Interviewer: A helix of ribosome-binding factor A from Persephonella sp. presents a tyrosine to our nanobody, near a proline-bearing loop.

The target is: MMAKYRKERINAELKRVLSNIFLMDLPIQQDNIVSVLNVDVSKDLEEAKVYISVLKDRQKVLEKLEESKPYIRHLIGQKMKIRKIPNLNFILVDDTHILV

The starting binder is: QVQLVESGGGSVQAGGSLRLSCAASGSTSSIQTLGWFRQAPGKEREGVAALLKPINWAYYANSVKGRFTVSLDNAKNTVYLQMNSLKPEDTALYYCAAVLRRLPWRRVFEGYDYWGQGTQVTVSA

This is the structural model for those sequences.
């Protein structure tokens, strides 16, 4: 119960911080819509799955995010108090795959 | 303290290419954003491209997107502007600029503190 409450709070705060980073600190939105949909940290705070939606150039955006992980983790450390800053695993959600 | 020196300007016919260089010296590790700007005679200076230096991520003005590319050589502290498919309207004095703080990306062409002297690009029809 204590771990579940803490994990849920960390997930919500990371989502808010990453959404802010994507909006304010990276040129990721130029001619595009990129959203943080959900965040799921591991129990030991070593990893975080970050589910994202990307309207255009999905693989290129993912590659830039992968290259920028150390910088993004640095920004997370500046924007929130967390014992460990997890390694980020960006996961594209293919919501445009089902649209006609 | 940052010093910027542009080079590589010149004259070319429309459709041609040029590569501009901006050599940085001084406190270069503190640079957060590098920008390329241009000013045509009788016009206000405008932003062309910007580079978020720590992650080598570039932003382009709509008028040059797809034709211009920014690249960085960290070892030489030099940023390049590769200009392809040049048009007469690209004729201008081109400046490199730097700022030591993060800029909001929507204001990425505002608030630059250090400026080079500029290099002239002339594109004839």

How do they meet?

Designer: All structures and binding outcomes here are computed predictions, not measurements. Numbering each chain sequentially, that tyrosine is target Tyr71, against which the binder's CDR2 loop sets Leu52, Pro54 and Ile55. Binder Trp57, Tyr59 and, from CDR3, Trp105 gather around target Pro27. Each candidate is built from and compared with the template, the best design so far.

Interviewer: Binder Gln32 in CDR1 grazes target Tyr71, and Leu100 in CDR3 has no lasting contact. What do p.Gln32Val and p.Leu100Thr do to predicted binding?

Designer: It is predicted to strengthen, and this candidate becomes the template. Val32 still only grazes the tyrosine and Thr100 finds no partner, so contacts don't explain the gain, and neither substitution can be credited alone.

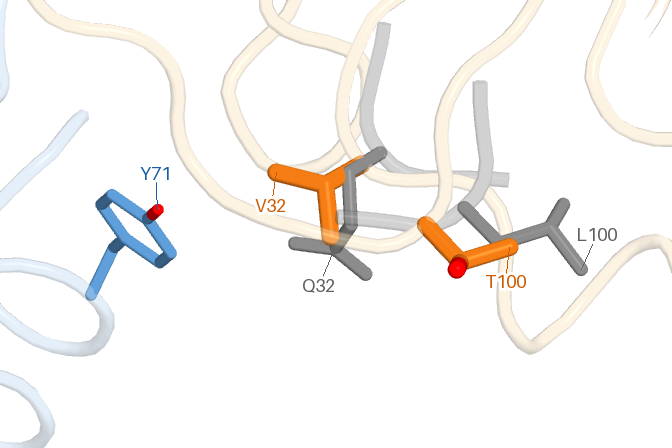
Binder p.Gln32Val and p.Leu100Thr with target Tyr71, showing old side chains in gray, new ones in orange and the target in blue. Each close-up shows one of several predicted models, with close polar atoms joined by dashes; the discussion ignores those that don't recur across predictions.

Interviewer: Binder Pro54 rests on target Tyr71, and Tyr59 on target Pro27 and Gln30. Do p.Pro54Ala and p.Tyr59Asn make a weaker or stronger predicted partner?

Designer: Far weaker, as modelled. No reliable bound arrangement emerges. Shrinking both side chains may remove too much packing, though their effects aren't separated.

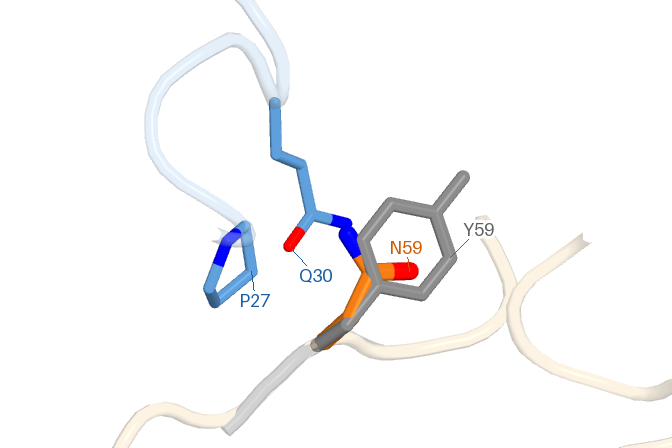
Binder p.Tyr59Asn, overlaid on the template's pose, with target Pro27 and Gln30.

Interviewer: Binder Ile55 lies against target Ser68 and Tyr71, its backbone bonding to target Lys64, while binder Arg106 brushes target Leu23. Together, p.Ile55Arg and p.Arg106Trp would impair predicted recognition. True?

Designer: True, the predicted loss is large, and the binder cannot be placed with confidence. A long, charged arginine may suit isoleucine's packing role poorly, but the bulky tryptophan could also contribute.

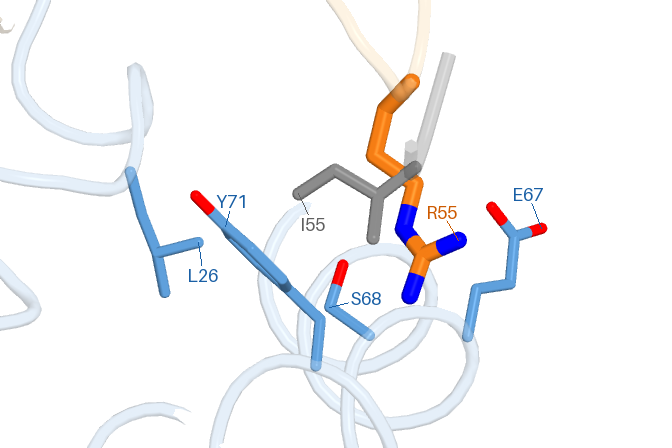
Binder p.Ile55Arg with target Leu26, Glu67, Ser68 and Tyr71.

Interviewer: Back to binder Tyr59, over target Pro27 and Gln30. What consequence does p.Tyr59Gln have?

Designer: Predicted binding is about unchanged, and the template stays. Gln59 keeps only the Gln30 contact, while binder Leu52 gains target Leu26. The aromatic ring seems dispensable here.

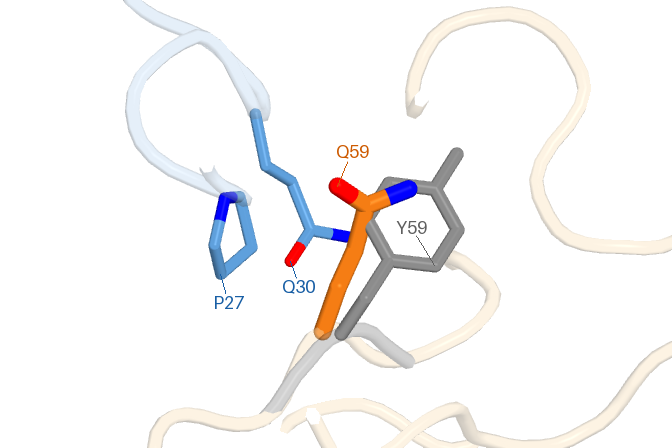
Binder p.Tyr59Gln with target Pro27 and Gln30.

Interviewer: Binder Trp105 covers target Asp25, Leu26 and Pro27 and hydrogen-bonds to the Asp25 backbone. Is the p.Trp105Tyr candidate predicted to be weaker or stronger?

Designer: Much weaker, by prediction, with no dependable pose. Tyrosine is also aromatic, but its single ring probably cannot replace tryptophan's broad surface.

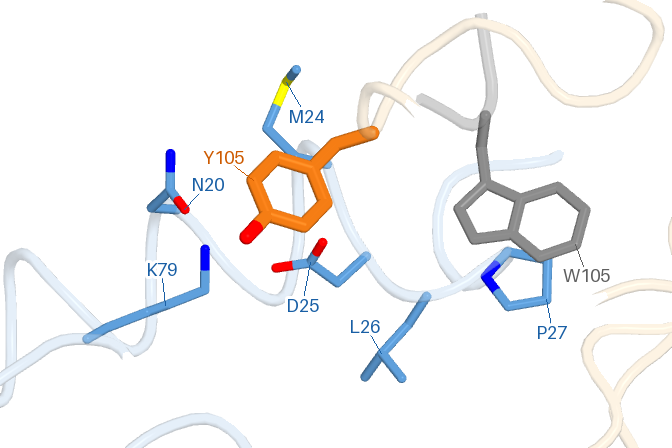
Binder p.Trp105Tyr, overlaid on the template's pose, with target Met24 through Pro27.

Interviewer: Binder Tyr112 in CDR3 makes no consistent target contact. Would it be true that p.Tyr112Phe impairs recognition?

Designer: No, predicted recognition holds about steady, and the template is kept. Phe112 doesn't engage the target either, although binder Pro104 now rests on target Met24. The hydroxyl apparently matters little.

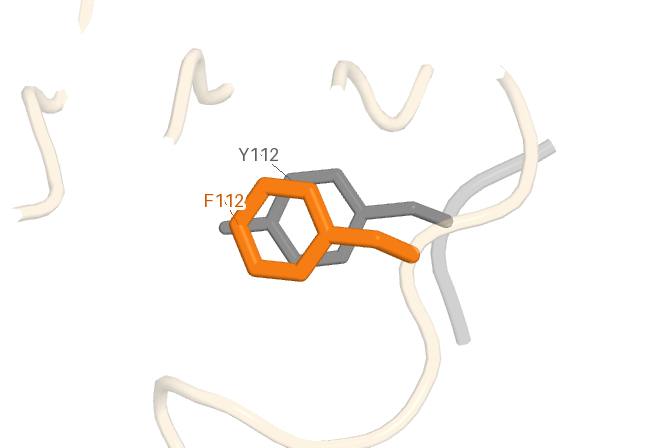
Binder p.Tyr112Phe, with no target residue near enough to draw.

Interviewer: Binder Ile55 meets target Ser68 and Tyr71, and Trp105 spans target Asp25 to Pro27. What follows from p.Ile55Thr with p.Trp105Phe?

Designer: Predicted binding becomes far weaker. Both keep those packing partners, but Thr55 loses the backbone bond to target Lys64, and Phe105 trades the bond to target Asp25 for one between its backbone and that of target Met24. Binder Trp57 gains target Leu65, and binder Lys65 leaves target Gln30. Either smaller side chain may fill its place less well.

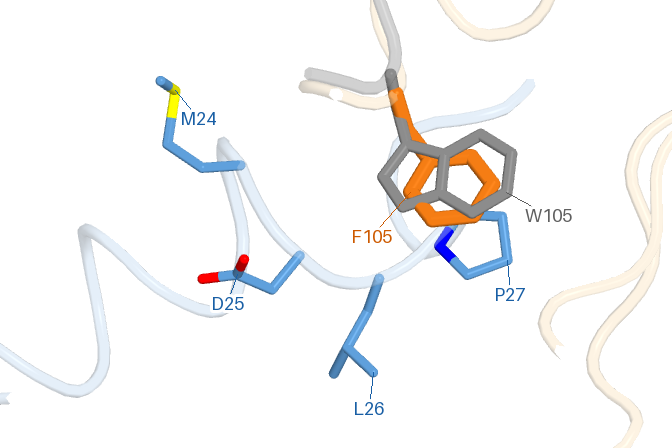
Binder p.Trp105Phe with target Met24 through Pro27.

Interviewer: Binder Ile55 sits on target Ser68 and Tyr71, while Leu103 in CDR3 skims target Met24. Do p.Ile55Leu and p.Leu103Phe give a weaker or stronger modelled partner?

Designer: Far weaker in the prediction, which settles on no clear complex. Leucine keeps the hydrophobicity but moves the branch, so shape may matter, unless the larger phenylalanine is responsible.

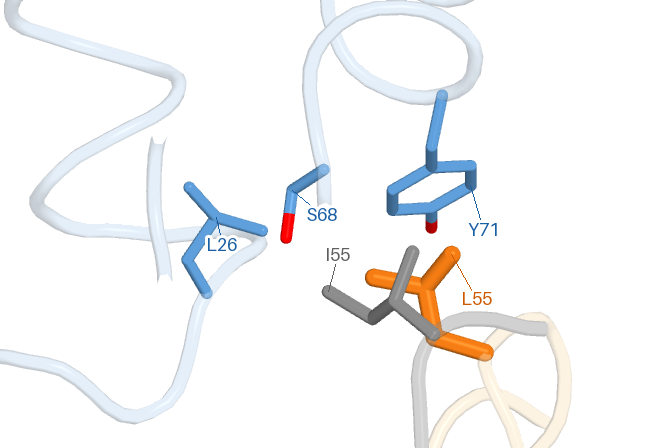
Binder p.Ile55Leu with target Leu26, Ser68 and Tyr71.

Interviewer: Binder Ile55 and Asn56 both make backbone hydrogen bonds to target Lys64. Combining p.Ile55Gln and p.Asn56Phe would impair recognition. True?

Designer: True, predicted recognition suffers greatly, leaving no trustworthy contacts to read. Changing two neighbours might reshape the stretch of CDR2 that presents those bonds.

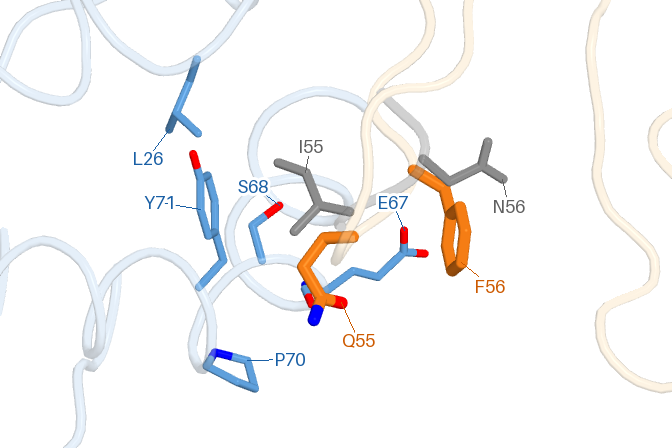
Binder p.Ile55Gln and p.Asn56Phe with target Glu67, Ser68, Pro70 and Tyr71.

Interviewer: In CDR3, binder Arg102 forms a salt bridge with target Asp25, lies on target Leu75 and hydrogen-bonds to target Gln78, close to the like charge of target Lys79. What does p.Arg102Ala do?

Designer: Computed binding weakens sharply. Ala102 merely brushes target Tyr71. A methyl group offers neither reach nor charge, and arginine's contacts presumably outweigh any repulsion from the lysine.

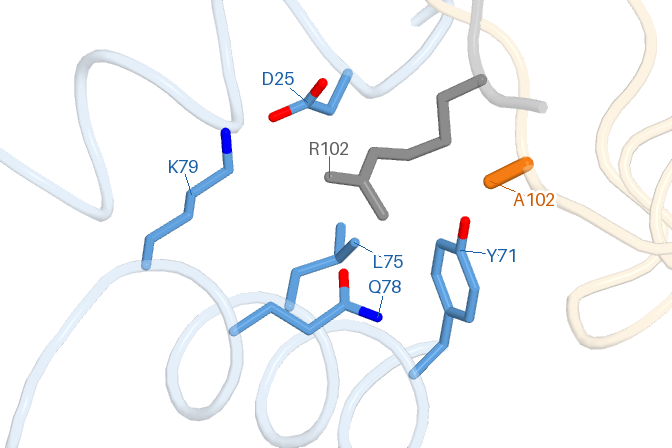
Binder p.Arg102Ala with target Asp25, Tyr71, Leu75, Gln78 and Lys79.

Interviewer: Binder Pro104 in CDR3 has only a glancing contact with target Met24. Is p.Pro104Asp expected to give a weaker or stronger partner?

Designer: Stronger, by prediction, and it joins the template. Asp104 still hardly meets the methionine, but binder Leu52 gains target Leu26 and Pro27, and binder Arg106 settles onto target Leu23. The benefit may be indirect, through how the loop sits once proline's backbone constraint is gone.

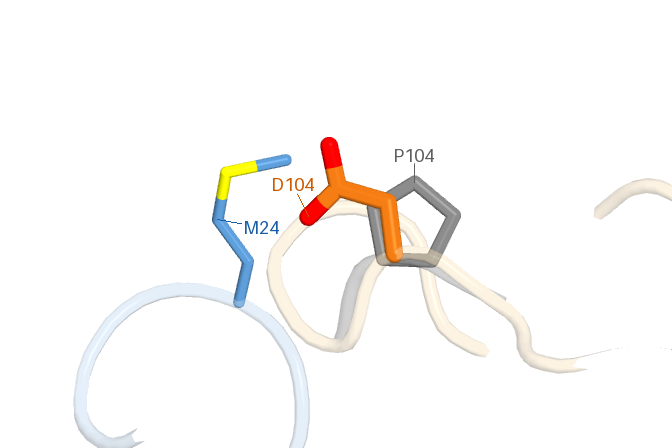
Binder p.Pro104Asp with target Met24.

Interviewer: With binder Asp104 just reaching target Met24, reversing its charge by p.Asp104Arg would impair recognition. True?

Designer: True, predicted recognition declines. Arg104 touches just as lightly, while binder Arg102 adds packing on target Asp25 and binder Trp105 bonds to that residue's backbone. These added contacts don't explain the decline.

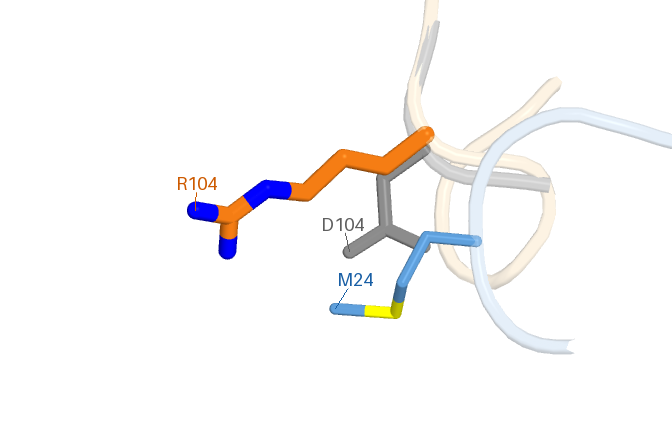
Binder p.Asp104Arg with target Met24.

Interviewer: Binder Trp105 now covers target Met24 through Pro27, bonding backbone to backbone with the methionine. What is the consequence of p.Trp105Gly?

Designer: Predicted binding is far weaker, with no convincing placement. Glycine removes the whole side chain, probably costing the packing and loosening the loop.

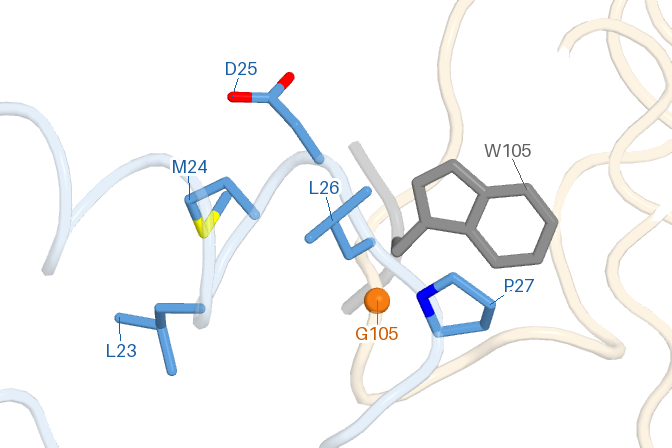
Binder p.Trp105Gly with target Leu23 through Pro27.

Interviewer: Binder Asn56 has its backbone bond to target Lys64, and Trp105 covers that same target stretch. Is p.Asn56Tyr with p.Trp105Tyr predicted weaker or stronger?

Designer: Much weaker, as computed, and the pose is uncertain. Tyrosine at 105 already fared badly alone, so this says little about position 56.

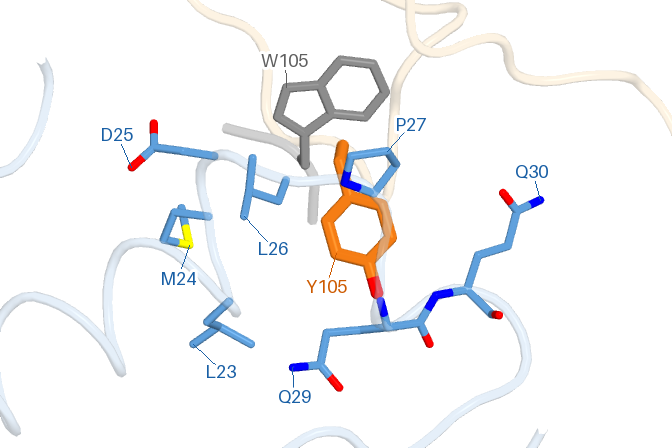
Binder p.Trp105Tyr with target Leu23 through Pro27, Gln29 and Gln30.

Interviewer: Take binder Asp104 again, at the fringe of target Met24. Is it true that p.Asp104Thr would impair recognition?

Designer: Yes, severely, in the prediction. Thr104 nestles against the methionine, while binder Arg106 loses its contact there, so the loop may shift. Charge alone can't explain this position, since neutral threonine fares worse than arginine.

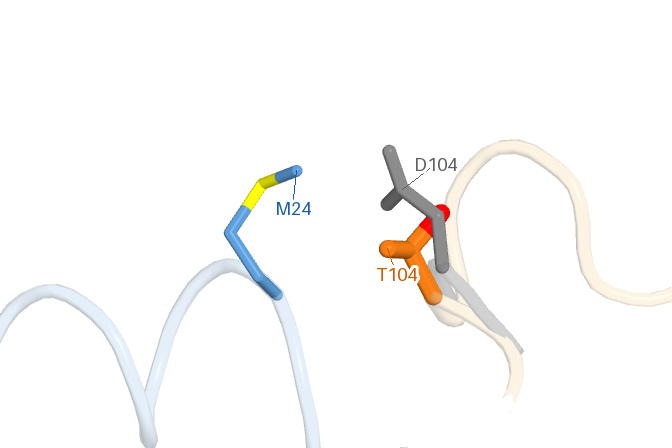
Binder p.Asp104Thr with target Met24.

Interviewer: Binder Leu52 bridges target Leu26, Pro27 and Tyr71. How does p.Leu52Trp affect binding?

Designer: It is predicted to weaken greatly. Trp52 bonds to the target Asp25 backbone but keeps only Pro27 of its old partners. Binder Trp105 gives up target Asp25 for target Gln29 and the Leu23 backbone, and binder Arg106 loses target Met24. The large ring likely crowds its neighbours.

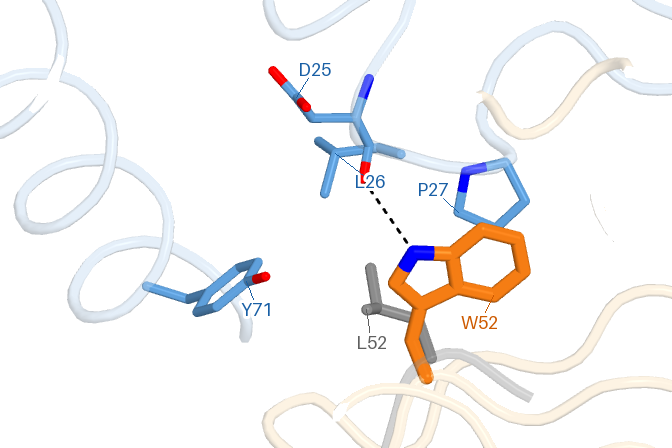
Binder p.Leu52Trp with target Asp25, Leu26, Pro27 and Tyr71.

Interviewer: Binder Arg102 engages target Asp25, Leu75 and Gln78, and Arg106 lies along target Leu23 and Met24. Do p.Arg102Phe and p.Arg106Trp make a weaker or stronger predicted partner?

Designer: Far weaker, as modelled, without a credible bound position. Phenylalanine cannot form the salt bridge, a plausible cause, though the tryptophan's share is unknown.

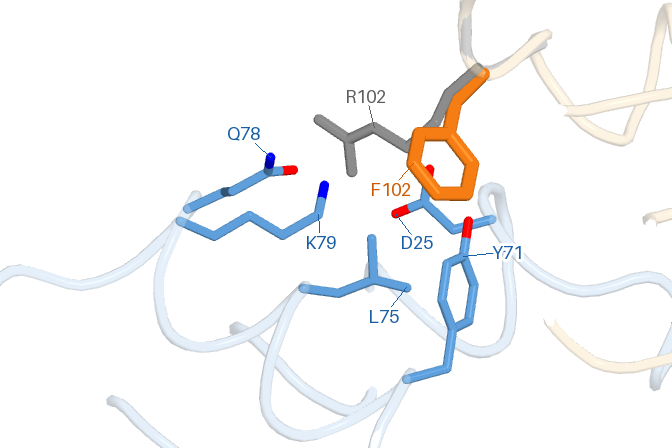
Binder p.Arg102Phe, overlaid on the template's pose, with target Asp25, Leu75 and Gln78.

Interviewer: Binder Ile55 contacts target Lys64, Ser68 and Tyr71, and Arg102 pairs with target Asp25. Together, p.Ile55His and p.Arg102Gly would impair recognition. True?

Designer: True, predicted recognition falls steeply. His55 keeps those contacts and adds a bond to the target Glu67 backbone, but Gly102 holds nothing. Binder Trp57 gains target Leu26 and Ser68, while binder Leu52 and Pro54 lose target Leu26 and Tyr71, respectively. Losing arginine could suffice, judging by the alanine candidate, but histidine isn't cleared.

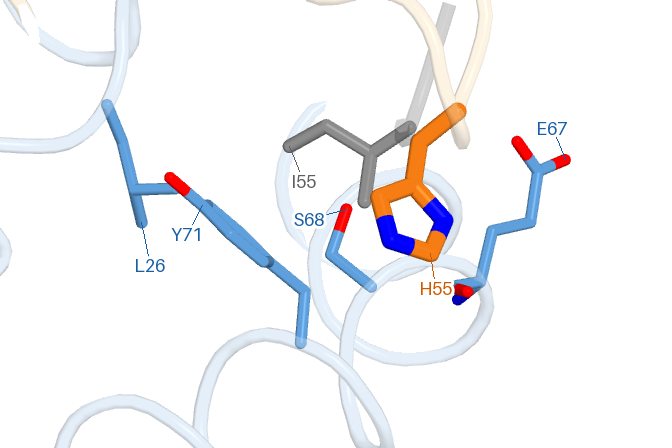
Binder p.Ile55His with target Leu26, Glu67, Ser68 and Tyr71.

Interviewer: Binder Pro54 leans on target Tyr71, and Arg106 on target Leu23 and Met24. What comes of p.Pro54Val with p.Arg106Ala?

Designer: Predicted binding weakens. Val54 still meets target Tyr71, but binder Leu52 no longer does, and Ala106 scarcely reaches target Leu23. Thinner packing in either place could account for it.

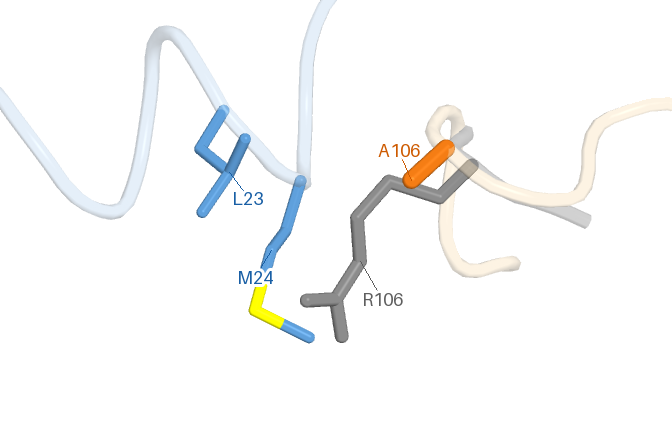
Binder p.Arg106Ala with target Leu23 and Met24.

Interviewer: Which design is best overall?

Designer: The template carrying p.Gln32Val, p.Leu100Thr and p.Pro104Asp. It is predicted to bind far better than the start, with a confidently modelled interface.

Its sequence is: QVQLVESGGGSVQAGGSLRLSCAASGSTSSIVTLGWFRQAPGKEREGVAALLKPINWAYYANSVKGRFTVSLDNAKNTVYLQMNSLKPEDTALYYCAAVTRRLDWRRVFEGYDYWGQGTQVTVSA

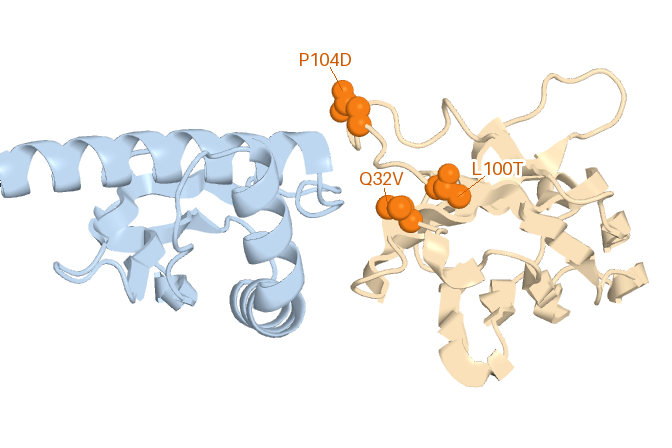
The final complex, with the target pale blue, the binder pale orange and side chains that differ from the start as orange spheres.

Interviewer: So what does this target want from a binder?

Designer: The predictions favor tryptophan at binder position 105, spread over target Met24 to Pro27, and arginine at 102, long and charged enough to engage target Asp25, Leu75 and Gln78. At 52 they prefer a moderate hydrophobic residue, leucine, to tryptophan. Single substitutions support all three.

They also lean toward keeping binder Pro54 and Ile55 on target Tyr71, and binder Arg106 on target Leu23 and Met24, although these changed only in pairs. Binder Asn56, Trp57, Tyr60 and Lys65 add contacts whose individual worth is untested, while position 59 accepts glutamine and 112 phenylalanine.

The predicted gains come from positions that hardly touch the target, including aspartate at 104. Avoid arginine or threonine there, smaller side chains at 102 or 105, and extra bulk at 52.